Designing a nanobody against an HPt domain-containing protein from Pelagibius

The target is an HPt domain-containing protein from Pelagibius, possibly a single domain of it: MGLDNDKSAAMRAAFQADLARRLSEIEAVIDQLQTGRASFEEASAAFSAQLHDIKGTGRPFGVPQATDLAADFERTIKTETWREENAPGLVRQLVSRLRALC

The starting nanobody, numbered sequentially rather than by an antibody scheme: QVQLQESGGGLVAAGGSLRLSCAASGNTSSINIMGWYRQAPGKERELVASITRGGRTNYADSVKGRFTISRDNAKNTVYLAMASLKPEDTAVYYCAASELSEALVGLTSPIWYDYWGQGTQVTVSS

Predicted starting complex, target first:
Amino acid sequence: MGLDNDKSAAMRAAFQADLARRLSEIEAVIDQLQTGRASFEEASAAFSAQLHDIKGTGRPFGVPQATDLAADFERTIKTETWREENAPGLVRQLVSRLRALC
Amino acid sequence: QVQLQESGGGLVAAGGSLRLSCAASGNTSSINIMGWYRQAPGKERELVASITRGGRTNYADSVKGRFTISRDNAKNTVYLAMASLKPEDTAVYYCAASELSEALVGLTSPIWYDYWGQGTQVTVSS
């Protein structure tokens, strides 16, 4: 499958639109966490689900950088650095980098 | 803006040592993580080592025990001491710097790094 044809460009564009929607949902979850409307456990589960989907779809749809970012971040949330007090800031740094791929 | 300038590359025999330096200048107060990447011909750029402003480090498995990253806060300079060099260490070595939180020092993808030097060649002869 060539990345130069119209089908490849359409797949990439569809992924980028979907990514933009996911990032808005991620930002909403951060807001819910910071305003007490979601627990850290609930927010973490929502972030993990979004990362899993981005990781699985980025490369096949022609945006391998999205897969790479999501995979790196998944490893981070499995470490002792992932705590309620720092999670919003870390997620916002991820969102900023993923948004550049849209 | 931040500018990064590498030095210390060169030709060395297998088993030898080199020390790379990377001086950061400009608006360096925002830089929390600095590191070294390398790229051999035909390969992707890969993380070698990284260090936070607070001194936390991360190393690629392939260089653990042989390479040491350190920093001089007064000079805004990061060093890579390379020992027991092997031919497979031959690459262009790039200094990189990131504004990311120090908590993210474990991230390896180059896309996380905001600033890059021009690179310095290290060649290890057998």

Every structure here is a computer model, and every effect on binding is predicted from those models, not measured.

1. In the nanobody's CDR3 loop, p.Ser101Asn + p.Ala103Ser + p.Leu107Phe gives weaker predicted binding than the starting design. Originally, Ser101 makes a backbone hydrogen bond with target Gln93, Ala103 rests against target Thr81 and Leu90, and Leu107 lies against target Asp72. The variant cannot be placed reliably on the target, so its new contacts are unknown, and we keep the starting design.

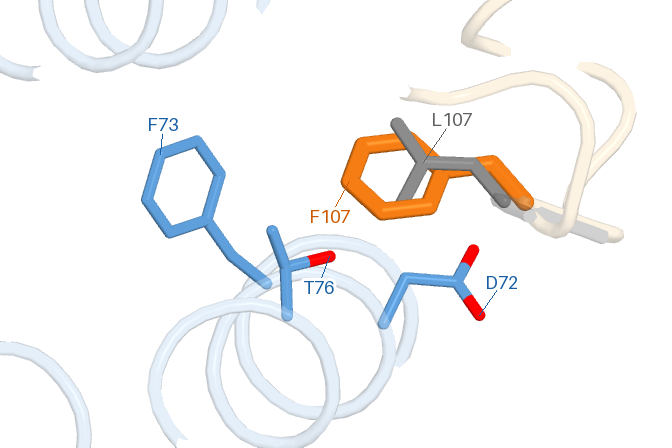
The p.Leu107Phe replacement near target Asp72, Phe73 and Thr76, with the old side chain gray, the new one orange and target residues blue. Only one of the repeated predictions is pictured each time, with dashes for its possible hydrogen bonds; the description keeps to bonds found in a majority of the models.

2. The combination p.Ala103Tyr + p.Leu107Lys + p.Asp114Glu is predicted to be deleterious. Tyrosine may be too bulky where alanine meets target Thr81 and Leu90, and glutamate lengthens the side chain that forms a salt bridge with target Arg97. Without a dependable model of the complex, neither explanation can be checked.

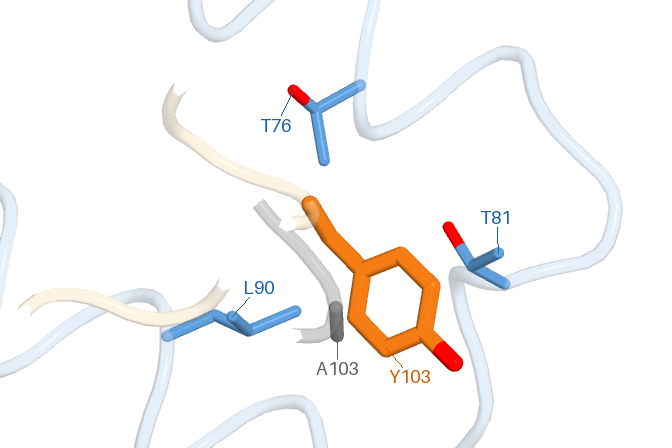
The p.Ala103Tyr replacement with target Thr76, Thr81 and Leu90.

3. With p.Ala103Ser + p.Leu107Ser + p.Ser109Gly, the modelled interaction gets weaker. Two nonpolar side chains that touch the target become polar, and glycine may loosen the loop where Ser109 has a backbone hydrogen bond with target Asp72. No clear binding arrangement emerges to separate these effects.

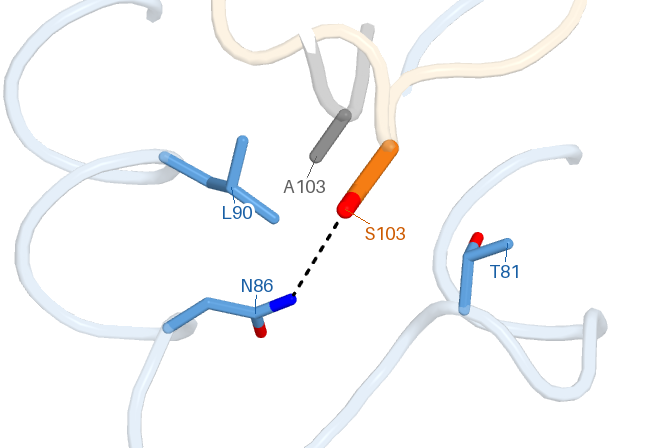
The p.Ala103Ser replacement with target Thr81, Asn86 and Leu90.

4. The pair p.Leu107Lys + p.Asp114Leu brings a predicted loss. Leucine cannot keep the salt bridge from Asp114 to target Arg97. Lysine might seem a good partner for target Asp72, but the variant's position is too uncertain to show any such pairing, and either replacement could be responsible.

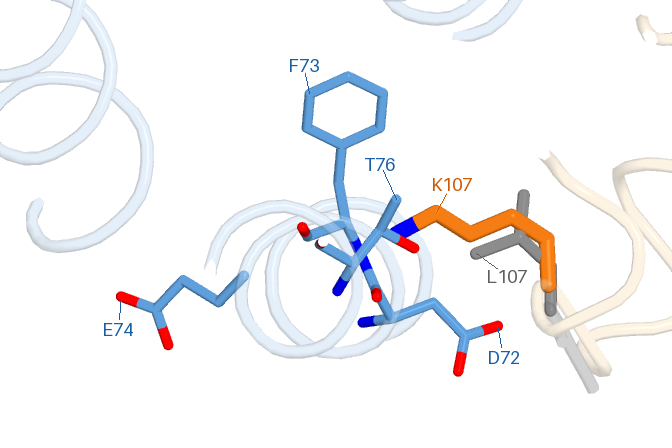
The p.Leu107Lys replacement, overlaid on the earlier design's pose, with target Asp72, Phe73, Glu74 and Thr76.

5. The variant p.Ser101Thr + p.Leu107Val + p.Tyr113Asp is predicted to bind more weakly. It puts beta-branched residues at the contacts with target Gln93 and Asp72. Tyr113 has no consistent contact with the target, though it might support the loop. The new contacts are unresolved, and the starting design remains the best design so far.

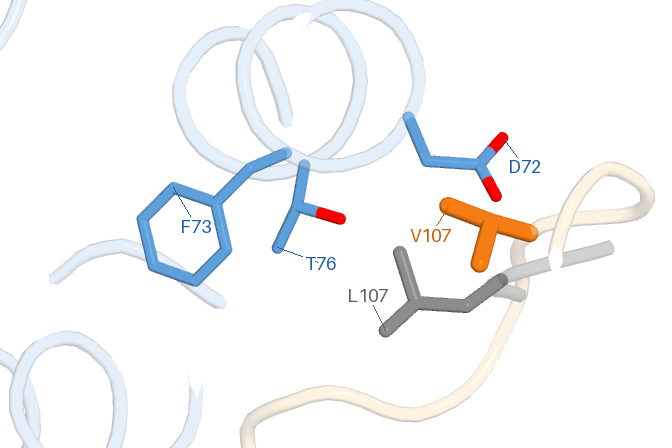
The p.Leu107Val replacement, overlaid on the earlier design's pose, with target Asp72, Phe73 and Thr76.

6. With p.Ile111Ala, the modelled interaction gets stronger. Isoleucine touches target Gln65 and Leu69, whereas alanine keeps just Leu69. Next door, binder Trp112 gains contact with target Phe73, while binder Leu104 loses its contact with target Gln93. A smaller neighbor may let the tryptophan settle more closely against the helix. We carry Ala111 forward.

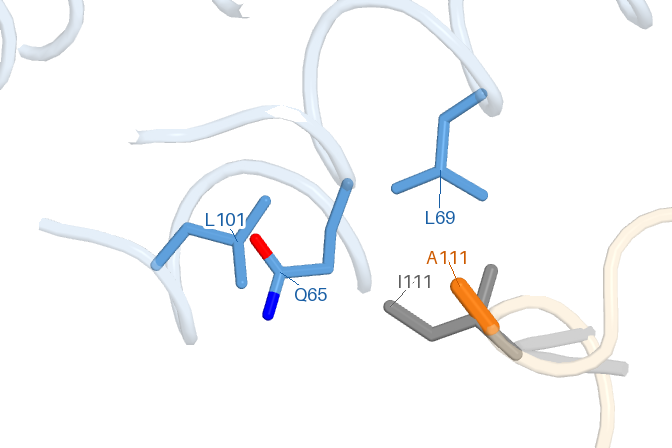
The p.Ile111Ala replacement with target Gln65, Leu69 and Leu101.

7. For p.Glu99Pro + p.Leu107Ile + p.Trp112Phe, predicted binding is weaker than for the best design so far. Glu99 only grazes target Gln93 and Arg97, and Leu107 touches Asp72. Trp112, however, nestles among target Leu69, Asp72, Phe73, Leu94 and Arg97 and hydrogen-bonds to Asp72. That makes its removal the natural suspect, although the replacements come together and yield no trustworthy complex.

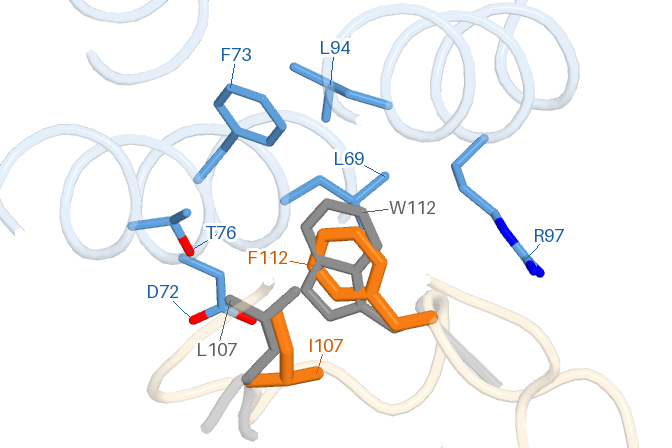
The p.Trp112Phe and p.Leu107Ile replacements with target Leu69, Asp72, Phe73, Thr76, Leu94 and Arg97.

8. The replacement p.Gly106Ser is predicted to be neutral. Neither glycine nor serine keeps up a contact with the target here, which fits the lack of effect. The best design so far retains Gly106.

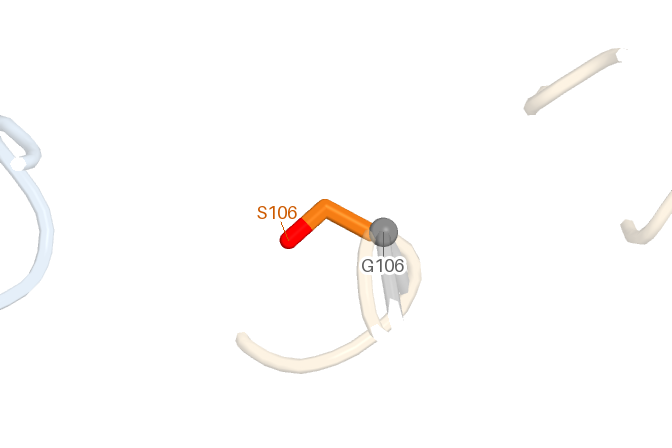
The p.Gly106Ser replacement, with no target residue close enough to draw.

9. The pair p.Leu107Glu + p.Trp112His brings a large predicted loss. Histidine offers much less surface than tryptophan to target Leu69, Phe73 and Leu94, and glutamate puts a negative charge where leucine touches target Asp72. Both are plausible costs, but the variant has no well-defined placement in which to see them.

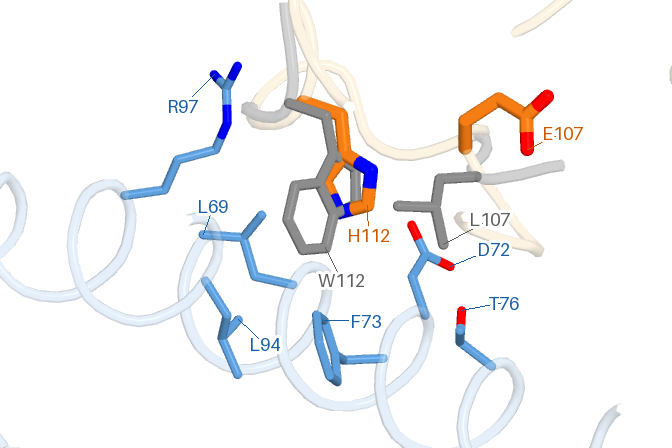
The p.Trp112His and p.Leu107Glu replacements with target Leu69, Asp72, Phe73, Thr76, Leu94 and Arg97.

10. The replacement p.Leu107Asn is predicted to be beneficial. Asparagine lies against target Asp72 as leucine does, while binder Ala103 and Leu104 regain contact with target Thr81 and Gln93, respectively. An uncharged amide may suit this polar spot and help the loop settle. Notice that every earlier change at 107 comes with other replacements, so those predicted losses never show that leucine is required. We keep Asn107.

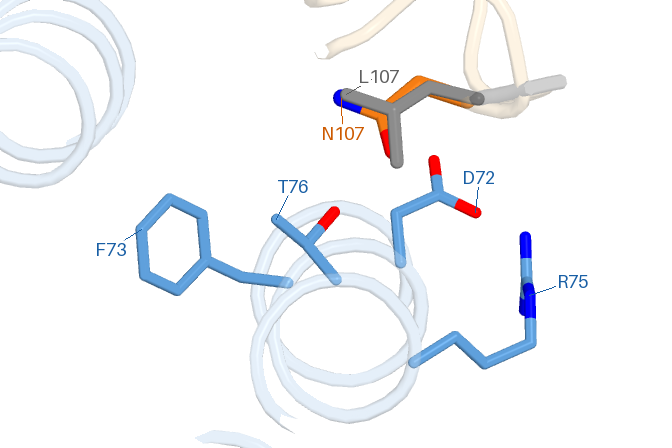
The p.Leu107Asn replacement with target Asp72, Phe73, Arg75 and Thr76.

11. The variant p.Asp114Lys is predicted to bind more tightly. The salt bridge to target Arg97 disappears, and lysine only brushes that residue. Elsewhere, binder Asn107 gains a hydrogen bond to target Thr76, and binder Thr108 loses its side-chain hydrogen bond to target Asp72. These contacts do not readily explain the result, but the salt bridge appears dispensable. Lys114 joins the best design so far.

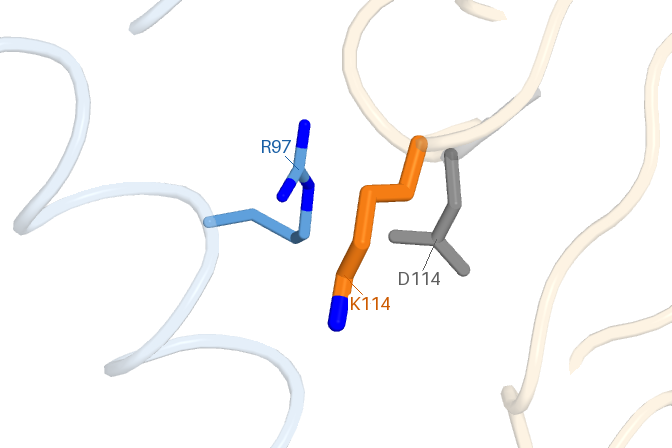
The p.Asp114Lys replacement with target Arg97.

12. With p.Trp112Phe, the modelled interaction gets much weaker. This time the tryptophan is changed alone, and that is enough to leave the nanobody without a reliable position on the target. Phenylalanine is aromatic, but it is smaller and lacks the indole NH. We can infer that the site favors both a broad ring over target Leu69, Phe73 and Leu94 and a hydrogen bond donor for Asp72.

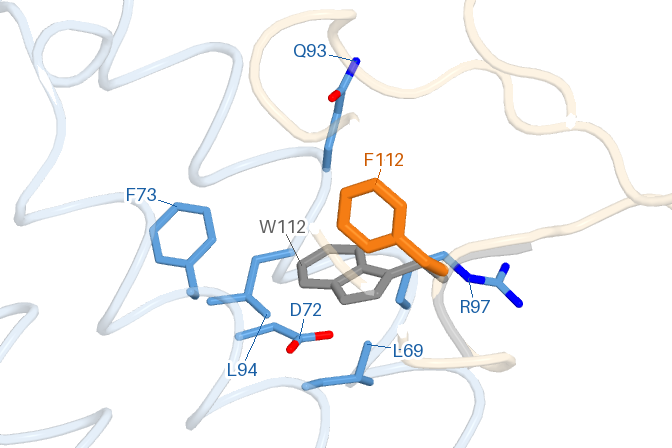
The p.Trp112Phe replacement, overlaid on the earlier design's pose, with target Leu69, Asp72, Phe73, Gln93, Leu94 and Arg97.

13. The combination p.Thr108Lys + p.Ser109Lys is predicted to be strongly deleterious. Both original residues make backbone hydrogen bonds with target Asp72, and Ser109 also touches target Asp68. Positive charges look attractive beside these acids, yet two long side chains may crowd a stretch that needs to approach closely. The modelled complex is too uncertain to confirm this.

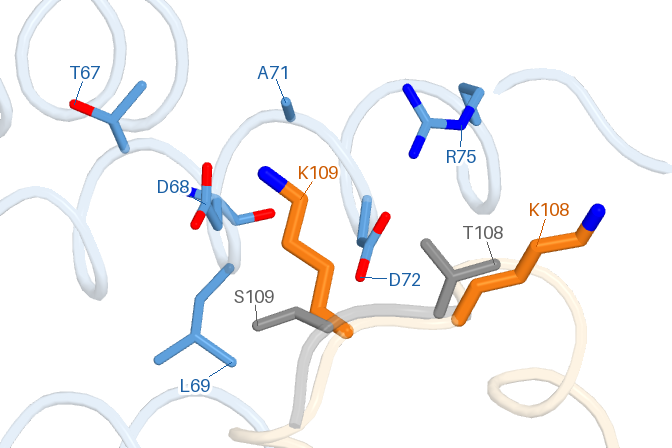
The p.Ser109Lys and p.Thr108Lys replacements, overlaid on the earlier design's pose, with target residues including Asp68, Leu69, Asp72 and Arg75.

14. For p.Ser101Asp + p.Val105Ile, predicted binding is stronger. Asp101 preserves the backbone hydrogen bond with target Gln93 and adds contact with target Leu90. Binder Glu99 gains its own backbone hydrogen bond with Gln93, while binder Leu104 loses touch with that residue. Position 105 has no stable target contact before or after, so the contacts point toward Asp101, though no variant isolates it. Both replacements go forward.

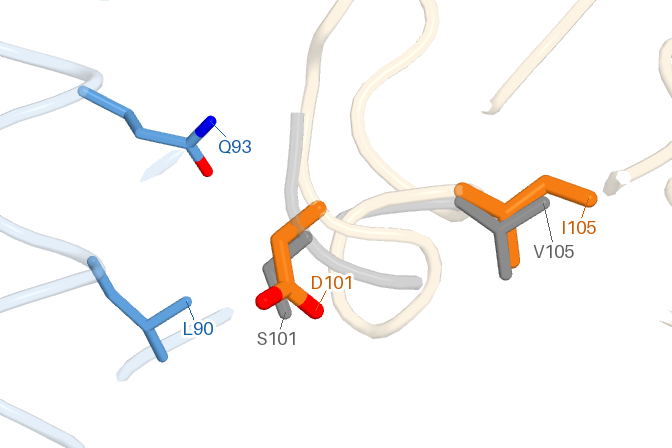
The p.Ser101Asp and p.Val105Ile replacements with target Leu90 and Gln93.

15. The variant p.Ala103Asn + p.Gly106Ser + p.Thr108Tyr is predicted to bind far more weakly. Beforehand, Ala103 lightly touches target Thr81, Gly106 has no lasting contact, and Thr108 makes a backbone hydrogen bond with target Asp72. All three residues grow, so crowding is possible, but there is no convincing bound structure in which to locate it.

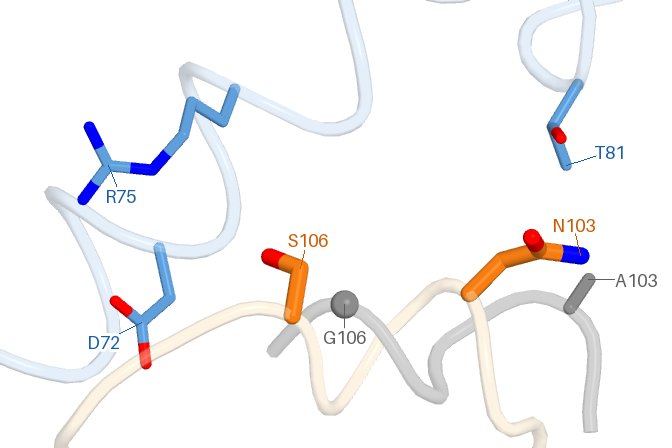
The p.Ala103Asn and p.Gly106Ser replacements with target Asp72, Arg75 and Thr81.

16. Applied to the best design so far, p.Gly106Ser leaves predicted binding about the same. As in variant 8, neither residue engages the target consistently, so the intervening changes have not made serine useful by itself. Glycine stays.

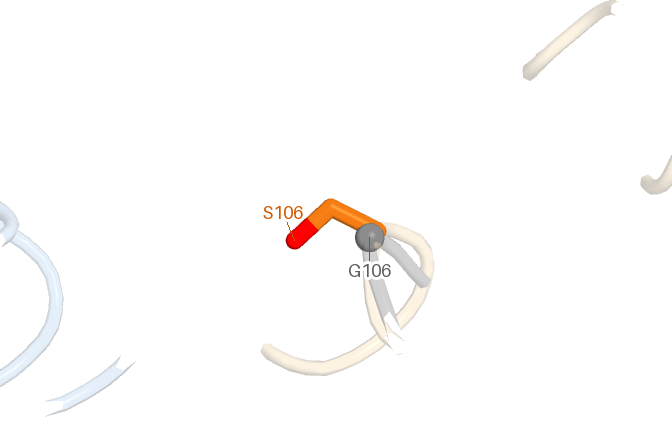
The p.Gly106Ser replacement, with no target residue near enough to be shown.

17. The combination p.Gly106Ser + p.Asn107Leu + p.Thr108Tyr brings a predicted gain. Ser106 now touches target Arg75 and forms a backbone hydrogen bond with it. Tyr108 also leans on Arg75 while keeping the backbone hydrogen bond with target Asp72. Leu107 gives up asparagine's hydrogen bond to target Thr76 and only skims Asp72. Elsewhere, binder Ser98 gains a hydrogen bond to target Arg97, binder Ala103 engages target Thr81 and Leu90, and binder Ala111 loses contacts with target Gln65 and Arg97. Variant 15 also has Ser106 and Tyr108, so their value seems to depend on keeping Ala103, restoring Leu107, or both. We carry all three replacements forward.

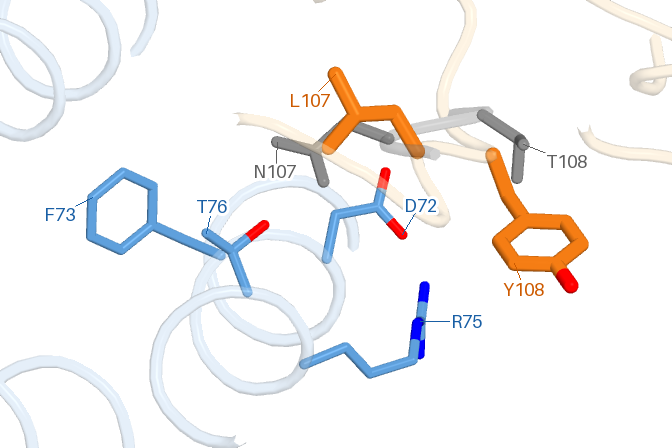
The p.Asn107Leu and p.Thr108Tyr replacements with target Asp72, Phe73, Arg75 and Thr76.

18. With p.Tyr108Asp, predicted binding is much weaker. The backbone hydrogen bond with target Asp72 survives, but the contact with target Arg75 goes. Binder Ser98, Ala103 and Leu104 also lose interactions with target Arg97, Thr81 and Phe73, respectively, although binder Ala111 recovers a backbone hydrogen bond with Arg97. Aspartate forms no salt bridge with Arg75 and may be repelled by Asp72, whereas an aromatic ring probably gives the arginine a flat surface to lie against. Tyr108 stays.

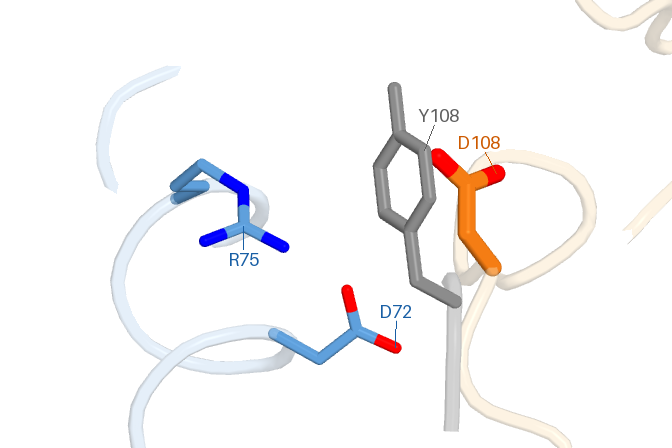
The p.Tyr108Asp replacement with target Asp72 and Arg75.

The best design overall is variant 17, which differs from the start by p.Ser101Asp + p.Val105Ile + p.Gly106Ser + p.Thr108Tyr + p.Ile111Ala + p.Asp114Lys. It is predicted to bind far more tightly than the starting nanobody, and its interface is modelled with confidence.

Its sequence is: QVQLQESGGGLVAAGGSLRLSCAASGNTSSINIMGWYRQAPGKERELVASITRGGRTNYADSVKGRFTISRDNAKNTVYLAMASLKPEDTAVYYCAASELDEALISLYSPAWYKYWGQGTQVTVSS

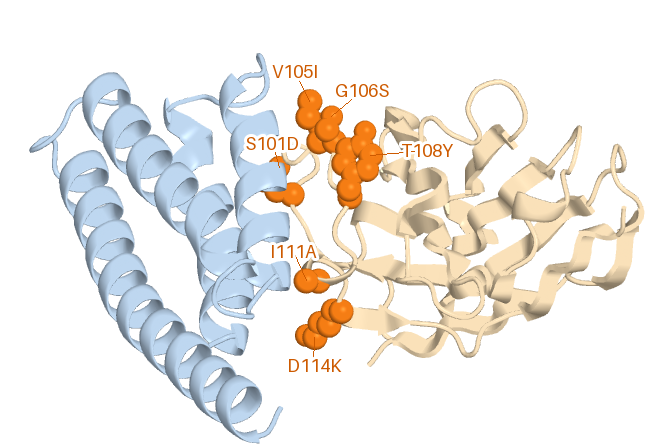
The whole final complex, with the target pale blue, the binder pale orange and the side chains that differ from the start as orange spheres.

So what does this target want from a binder? The predictions favor a CDR3 loop that covers a largely helical surface with hydrophobic side chains and surrounds them with hydrogen bonds, many involving the backbone. The clearest preference is tryptophan at 112, which meets target Leu69, Phe73, Leu94 and Arg97 and hydrogen-bonds to Asp72. Binder Leu104, never varied, covers target Phe73, Thr76, Leu90 and Gln93. Tyrosine at 108 is favored against target Arg75 in the company of Ala103, Ser106 and Leu107, and positions 108 and 109 both hold target Asp72 through backbone hydrogen bonds.

Around that core, the predictions favor a small alanine at 111, and Asp101 beside target Leu90 and Gln93, tested only together with Ile105. Keeping Ala103 and Ser109 looks prudent, though the evidence comes from combined replacements. Position 107 accepts asparagine or leucine, depending on its neighbors. The predictions argue against a smaller ring at 112, aspartate at 108 and paired lysines at 108 and 109. They also argue against choosing residues by opposite charge alone, since at 114 they prefer lysine to an aspartate that forms a salt bridge with target Arg97.